# Minibinder variants against an SGNH hydrolase-type esterase domain-containing protein

Target sequence: MRKLILFGDSNTYGYDPRDFLVGRYAEDERWATIVHHILVDRFDVIEEGMNGRQLPSVEYGYFTNLLTDLSEGDVFVMMLGTNDILLTYNPNIELAVTKLDRILSYVKENCKAQFILIAPPYIKVMEPEMQRYHDCCIEMNQRFLELAKQYDITTFDASEWNIEMGSDGVHFSIEGHKRFAECFIKSLEKIL

Starting binder: MTPQEIRAKMQAIFASRESPKRKAELLLELLRRVDREGSLTKIISIQFGTAIAYYLQRAELAQ

Here is the predicted structure of the unmutated complex.
Amino acid sequence: MRKLILFGDSNTYGYDPRDFLVGRYAEDERWATIVHHILVDRFDVIEEGMNGRQLPSVEYGYFTNLLTDLSEGDVFVMMLGTNDILLTYNPNIELAVTKLDRILSYVKENCKAQFILIAPPYIKVMEPEMQRYHDCCIEMNQRFLELAKQYDITTFDASEWNIEMGSDGVHFSIEGHKRFAECFIKSLEKIL
Amino acid sequence: MTPQEIRAKMQAIFASRESPKRKAELLLELLRRVDREGSLTKIISIQFGTAIAYYLQRAELAQ
């Protein structure tokens, strides 16, 4: 059976911001698990969401083994970058772009599977200081999409999917997760 | 503490050689101090919550 890896951060994990530190939405409320259940007879879906994940190094064996162990017909989906902006003192868009450039170069040389980059939905500005982080996410996505185009990498732009944010403006609401799953499956079906 | 000082202390914890469990504990201690000093904003709270959740998940997987 074809593999589908969903590699991402807390929004792929299904973190529920209403339950500080430990929250996780139910299996029918988080997008990666909804997609997993819908596609269960077509793909061996592997959920690789991790709270706080940033863009990985190509020297990180766990990440590179996930890529190189895939075969033609398999699919690797990556949605990351938001934490590269949020978890740094001064957001460094050039560093995020450099990390992605190394990842996409590695993918083109070493990955037999179809690689899909998802540009993440933007955070919602819930207080004035969040505005600069929001603006950085917009610029980062523009840079990511342009870089993926240069590498001829398939992209989904989730910033266009109208994803509702939950209580903290960073993590999806239940409705946001359900809509993300719907839009992801529609986008995936167009390229399979 | 200023936002700059808070984030520098968080970065030092991230970069330390401590276990994931210990990093989560240190981040919680720092969060409580920031809250007591009245320096906690929404974005700083999100940054703490995300980082602590990361290290708690890492600590669970290491068992």

All structures and effects here come from comparing computed models, not from measurements.

## Step 1: Lys42→Arg and Leu56→Arg

With Lys42→Arg and Leu56→Arg, both in helix 3, the binder's predicted affinity for the target rises. Arg42 adds a salt bridge to target Glu127 and contact with Met130. Arg56 hydrogen-bonds to the backbone of target Leu21, which the leucine only grazed. Either could explain the gain, and the pair becomes the incumbent, the design that subsequent mutations build on.

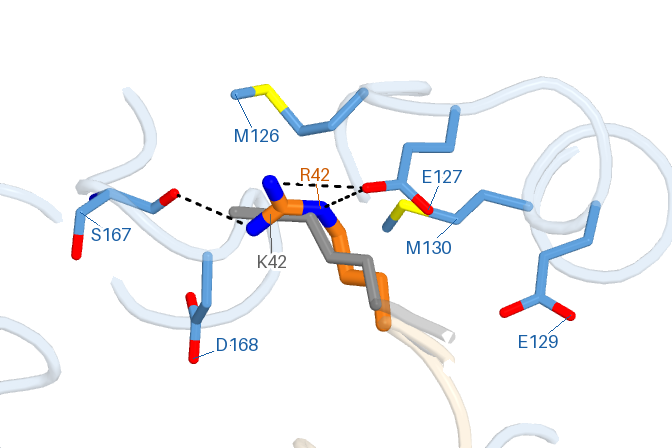
Lys42→Arg, with the old side chain gray, the new one orange, and target residues including Glu127 and Met130 blue. These views use one predicted model apiece and draw its polar contacts as dashes; only those that persist from model to model count as bonds in the text.

## Step 2: Gln57→Leu

Put Gln57→Leu on the binder, and modelled affinity drops far below the incumbent's. This helix 3 glutamine hydrogen-bonds to target Asn51 and to the backbones of Gly49 and Asn51. Leucine rests against target Met50 and Arg53 but cannot make those bonds, which probably explains the loss.

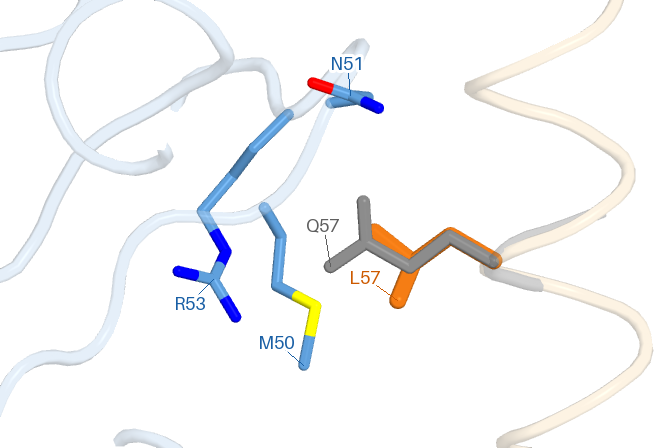
Gln57→Leu by target Met50, Asn51 and Arg53, with the old binder overlaid on the new pose.

## Step 3: Met10→Leu and Ile46→Lys

As far as predicted binding goes, Met10→Leu with Ile46→Lys is severely detrimental. The variant cannot be placed reliably, so its contacts are unknown. In the incumbent, Met10 in helix 1 makes no lasting target contact, while Ile46 in helix 3 lies against target Asp168 and Val170. Burying a charge there may be costly, though neither mutation is tested alone.

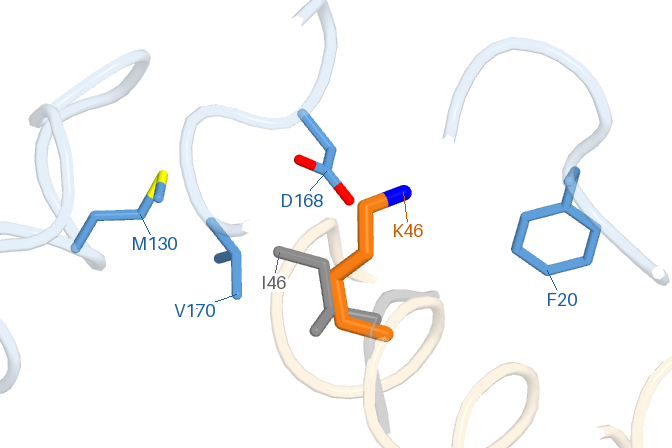
Ile46→Lys with target Phe20, Met130, Asp168 and Val170.

## Step 4: Arg42→Asp and Arg56→Phe

With Arg42→Asp and Arg56→Phe, expected affinity falls sharply. Asp42 sets a negative charge beside target Glu127, replacing a salt bridge with likely repulsion. Phe56 loses both the hydrogen bond and the packing with target Leu21, so both mutations may contribute.

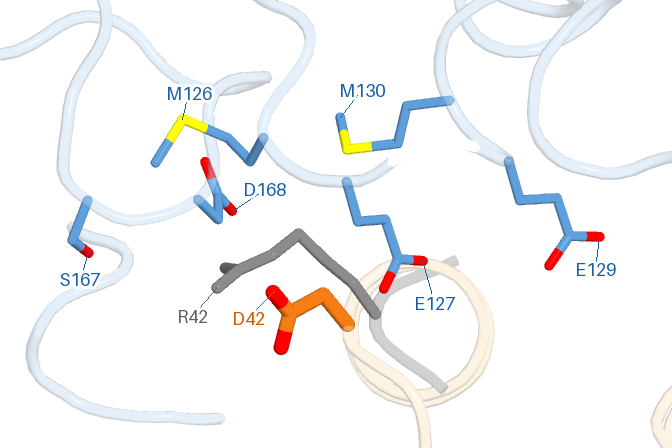
Arg42→Asp near target Met126, Glu127 and Glu129.

## Step 5: Met10→Leu and Gly49→Leu

The variant carrying Met10→Leu and Gly49→Leu has lower computed affinity than the incumbent. Position 10 stays off the interface. In helix 3, Gly49 only skims target Tyr15 and Phe20, whereas leucine presses against Phe20. Binder Leu31 loses its own contact with that ring, so the added bulk may displace existing packing.

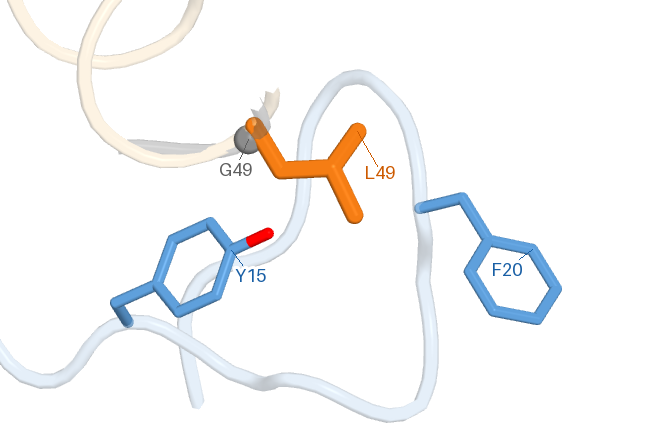
Gly49→Leu beside target Tyr15 and Phe20.

## Step 6: Arg42→Lys and Ile52→Glu

For binding the target, Arg42→Lys with Ile52→Glu is predicted to be detrimental. Lys42 still touches target Glu127 but loses the salt bridge and the contacts with Met126, Met130 and Ser167. In helix 3, position 52 trades a glancing contact with target Leu21 for one with Phe20, and a carboxylate plausibly suits those greasy neighbours poorly.

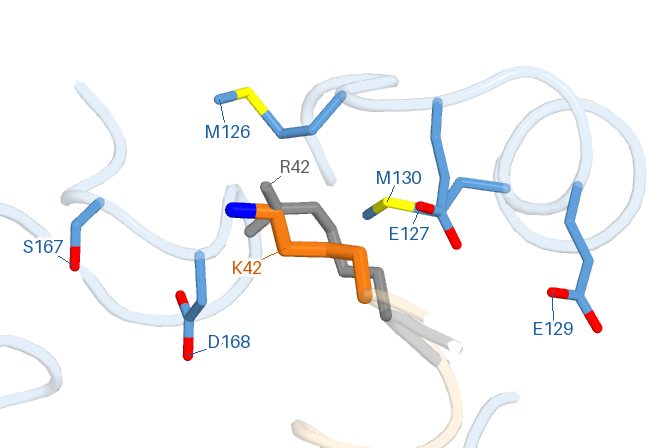
Arg42→Lys near target Met126, Glu127, Met130 and Ser167.

## Step 7: Thr41→Tyr and Ile46→Leu

With Thr41→Tyr and Ile46→Leu, modelled affinity falls. Thr41, in a binder loop, hydrogen-bonds to target Glu129, which tyrosine hardly reaches. Leu46 keeps isoleucine's target partners, Asp168 and Val170. Binder Arg42 and Ile43 also lose their backbone hydrogen bonds to Glu129, suggesting that this end of helix 3 sits less well.

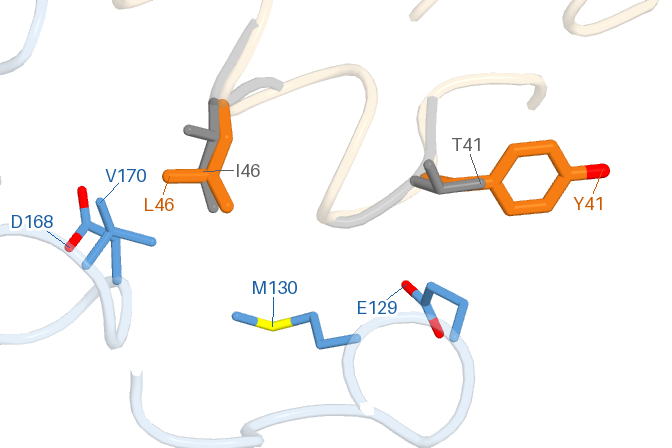
Ile46→Leu and Thr41→Tyr with target Glu129, Met130, Asp168 and Val170.

## Step 8: Ile52→Val and Arg56→Gln

Put Ile52→Val and Arg56→Gln on the binder, and predicted affinity decreases relative to the incumbent. Val52 meets target Leu21 more fully than isoleucine does, but Gln56 loses arginine's hold on that residue. Glutamine may be too short, although the paired change leaves this open.

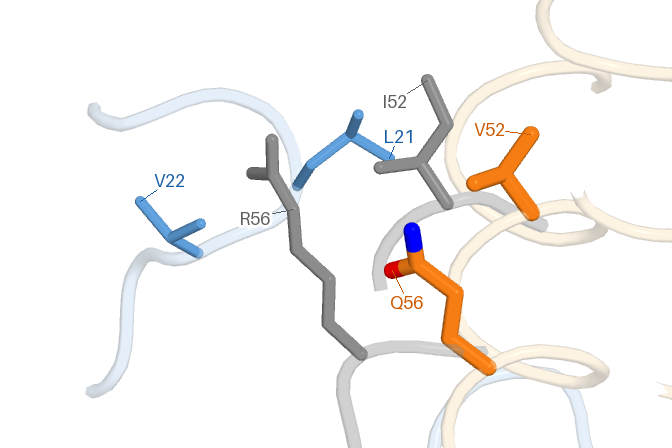
Arg56→Gln and Ile52→Val beside target Leu21 and Val22.

## Step 9: Gln47→Ser

As far as computed binding goes, Gln47→Ser is strongly detrimental. From helix 3, glutamine hydrogen-bonds to the backbone of target Leu86, while serine merely brushes Leu86 and Leu87. Both side chains are polar, so reach is probably what matters.

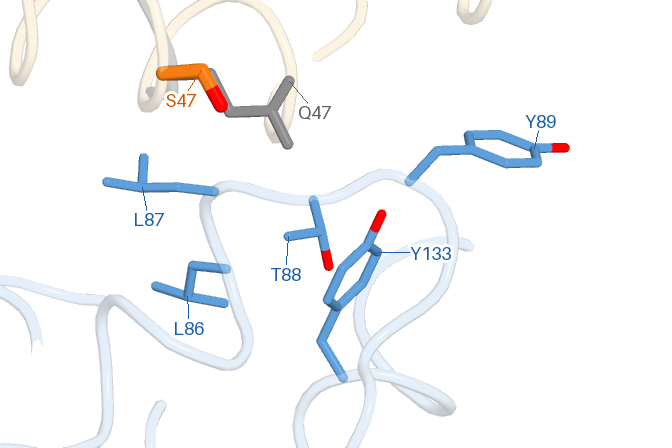
Gln47→Ser near target Leu86, Leu87 and Tyr133.

## Step 10: Arg7→Thr and Gln57→Val

With Arg7→Thr and Gln57→Val, expected affinity falls. In helix 1, Thr7 stays against target Tyr89, and binder Gln11 takes over arginine's hydrogen bond to the target's Leu87 backbone. Val57 keeps none of glutamine's contacts, making it the likelier cause in light of step 2.

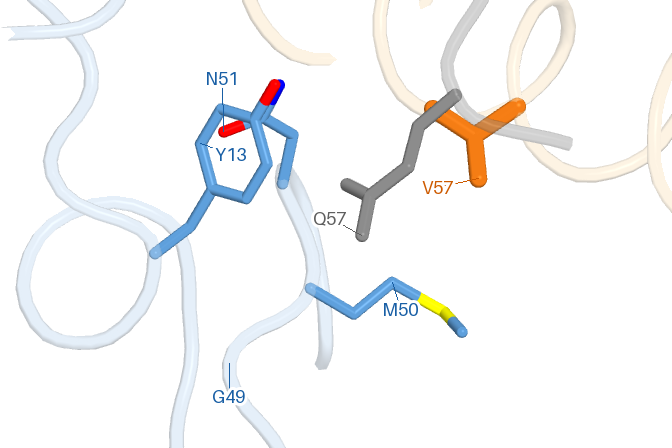
Gln57→Val with target Tyr13, Gly49, Met50 and Asn51.

## Step 11: Arg7→Ala

The Arg7→Ala variant has higher predicted affinity than the incumbent and replaces it. Alanine still touches target Tyr89, binder Gln11 again picks up the bond to target Leu87, and binder Gln47 settles against target Leu86. A smaller residue may let this patch fit more closely.

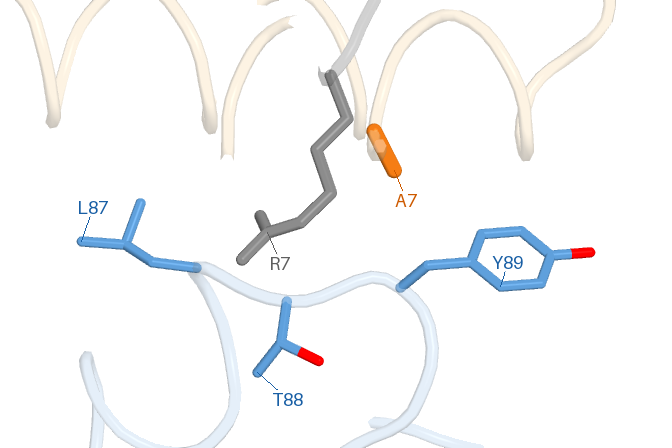
Arg7→Ala beside target Leu87, Thr88 and Tyr89.

## Step 12: Arg42→His and Arg56→Trp

For modelled binding, Arg42→His with Arg56→Trp is roughly neutral, so the incumbent stays. His42 gives up the salt bridge to target Glu127 and bonds to the backbone of Asp168 instead of Ser167. Trp56 leans on target Leu21, which Arg56 now only grazes. Gains and losses may cancel.

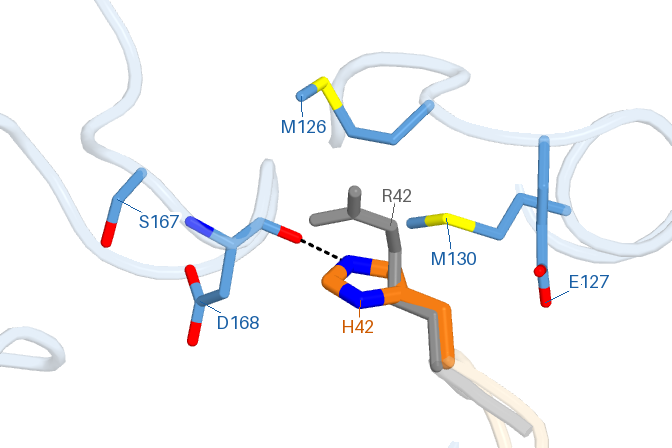
Arg42→His near target Glu127, Ser167 and Asp168.

## Step 13: Pro3→Asp

With Pro3→Asp, predicted affinity stays about where it was, and the mutation is not kept. This helix 1 aspartate makes fuller contact with target Tyr89 than proline does, but its charge lies near target Glu129, perhaps offsetting the benefit.

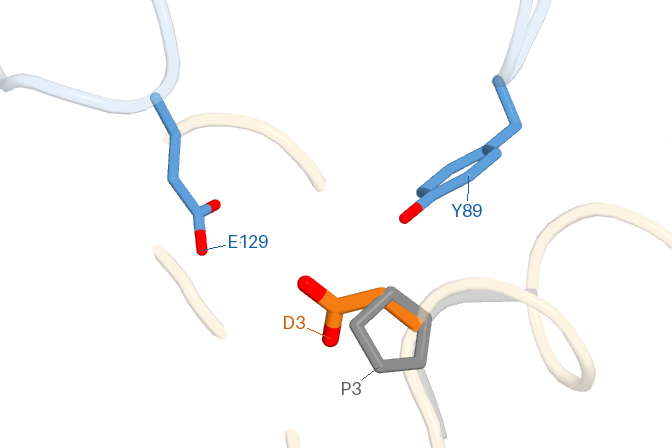
Pro3→Asp with target Tyr89 and Glu129.

## Step 14: Ala7→Asp and Tyr54→Gly

Put Ala7→Asp and Tyr54→Gly on the binder, and computed affinity increases, giving a new incumbent. Asp7 keeps the contact with target Tyr89, hydrogen-bonds to its backbone and also touches Thr88. In helix 3, Gly54 gives up most of tyrosine's contact with the target loop from Met50 to Arg53. The new bond could account for the gain, but the contacts do not reveal whether removing the ring helps or is merely tolerated.

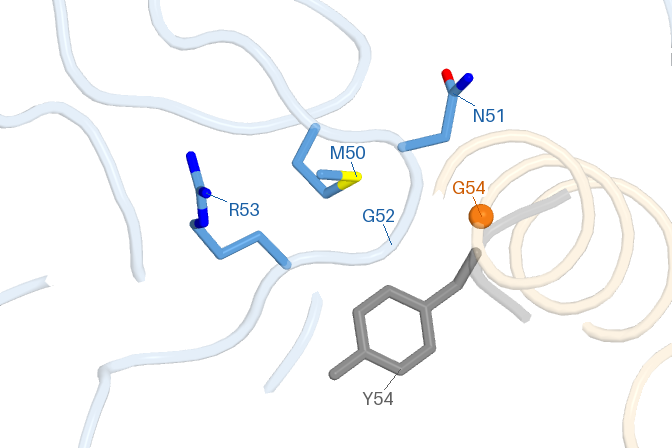
Tyr54→Gly beside target Met50, Asn51, Gly52 and Arg53.

## Step 15: Gln4→Glu and Gln47→Arg

As far as expected binding goes, Gln4→Glu with Gln47→Arg is about neutral, and neither is carried forward. Glu4 in helix 1 preserves the hydrogen bond and packing with target Tyr89. Arg47 retains the bonds to target Tyr133 and the Leu86 backbone and adds one to the Thr88 backbone, consistent with a need for polar reach.

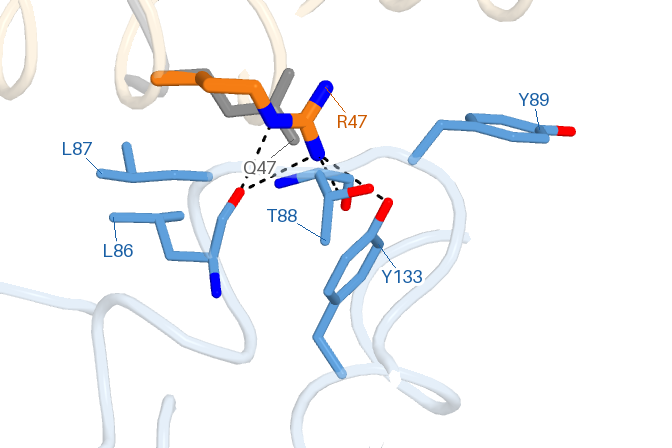
Gln47→Arg near target Leu86, Thr88 and Tyr133.

## Step 16: Ile43→Lys and Thr50→Tyr

With Ile43→Lys and Thr50→Tyr, both in helix 3, predicted affinity falls steeply. Lys43 stays against target Glu129 and Tyr133 and adds a hydrogen bond to the latter. Tyr50 leaves target Leu86 and reaches Val170 and His171, while binder Ile46 and Gln47 also lose their packing with Leu86. The large ring may pry this patch apart, or the lysine may be costly to bury.

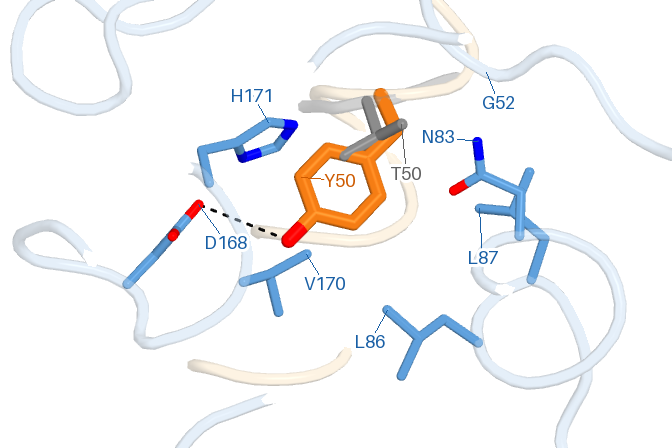
Thr50→Tyr among target Leu86, Leu87, Val170 and His171.

## Step 17: Arg42→Lys and Ile43→Leu

The variant with Arg42→Lys and Ile43→Leu roughly matches the incumbent in modelled affinity and does not replace it. Lys42 loses target Met126 but keeps Glu127 and the Ser167 backbone bond. Leu43 retains target Glu129 and Tyr133 and adds Met130. These conservative swaps seem to preserve the local chemistry.

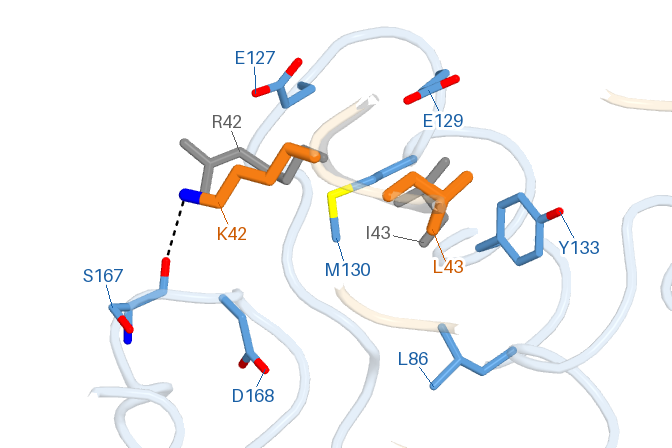
Arg42→Lys and Ile43→Leu near target Glu127, Glu129, Met130 and Tyr133.

## The best design and what the target wants

The best design comes from step 14: MTPQEIDAKMQAIFASRESPKRKAELLLELLRRVDREGSLTRIISIQFGTAIAGYRQRAELAQ

It differs from the start by Arg7→Asp, Lys42→Arg, Tyr54→Gly and Leu56→Arg, and is predicted to bind far better, with a confidently modelled interface.

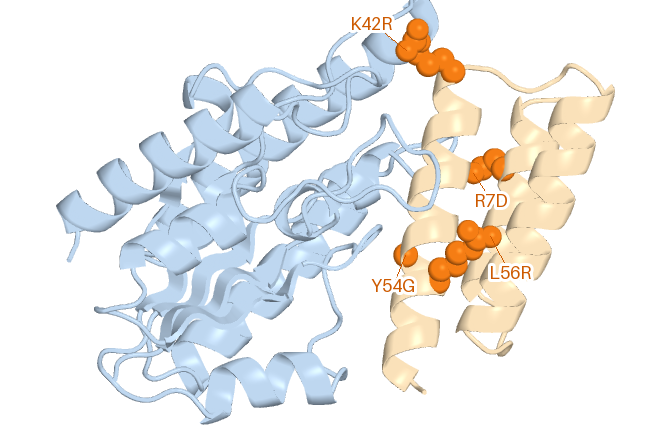
The final complex, with the target pale blue, the binder pale orange, and side chains that differ from the start as orange spheres.

The predictions favor an interface carried by binder helix 3, with the clearest evidence at two polar positions. Gln57 supplies hydrogen bonds to target Gly49 and Asn51, and position 47 needs a long donor, glutamine or arginine, to reach the target's Leu86 backbone. In helix 1, alanine is favored over arginine at position 7, beside target Tyr89, and aspartate does better still when paired with Gly54.

The remaining preferences rest on paired mutations and are less certain. The models favor Arg42 near target Glu127, with lysine or histidine tolerated in some combinations, and arginine or tryptophan at 56 to reach target Leu21. They also favor keeping an aliphatic residue at binder position 43, along with Thr41, Ile46, Gly49, Thr50 and Ile52.

On these predictions, avoid aliphatic residues at binder position 57 and a short side chain at 47, and be wary of acids at 42 or 52, lysine at 43 or 46, and bulk at 49 or 50.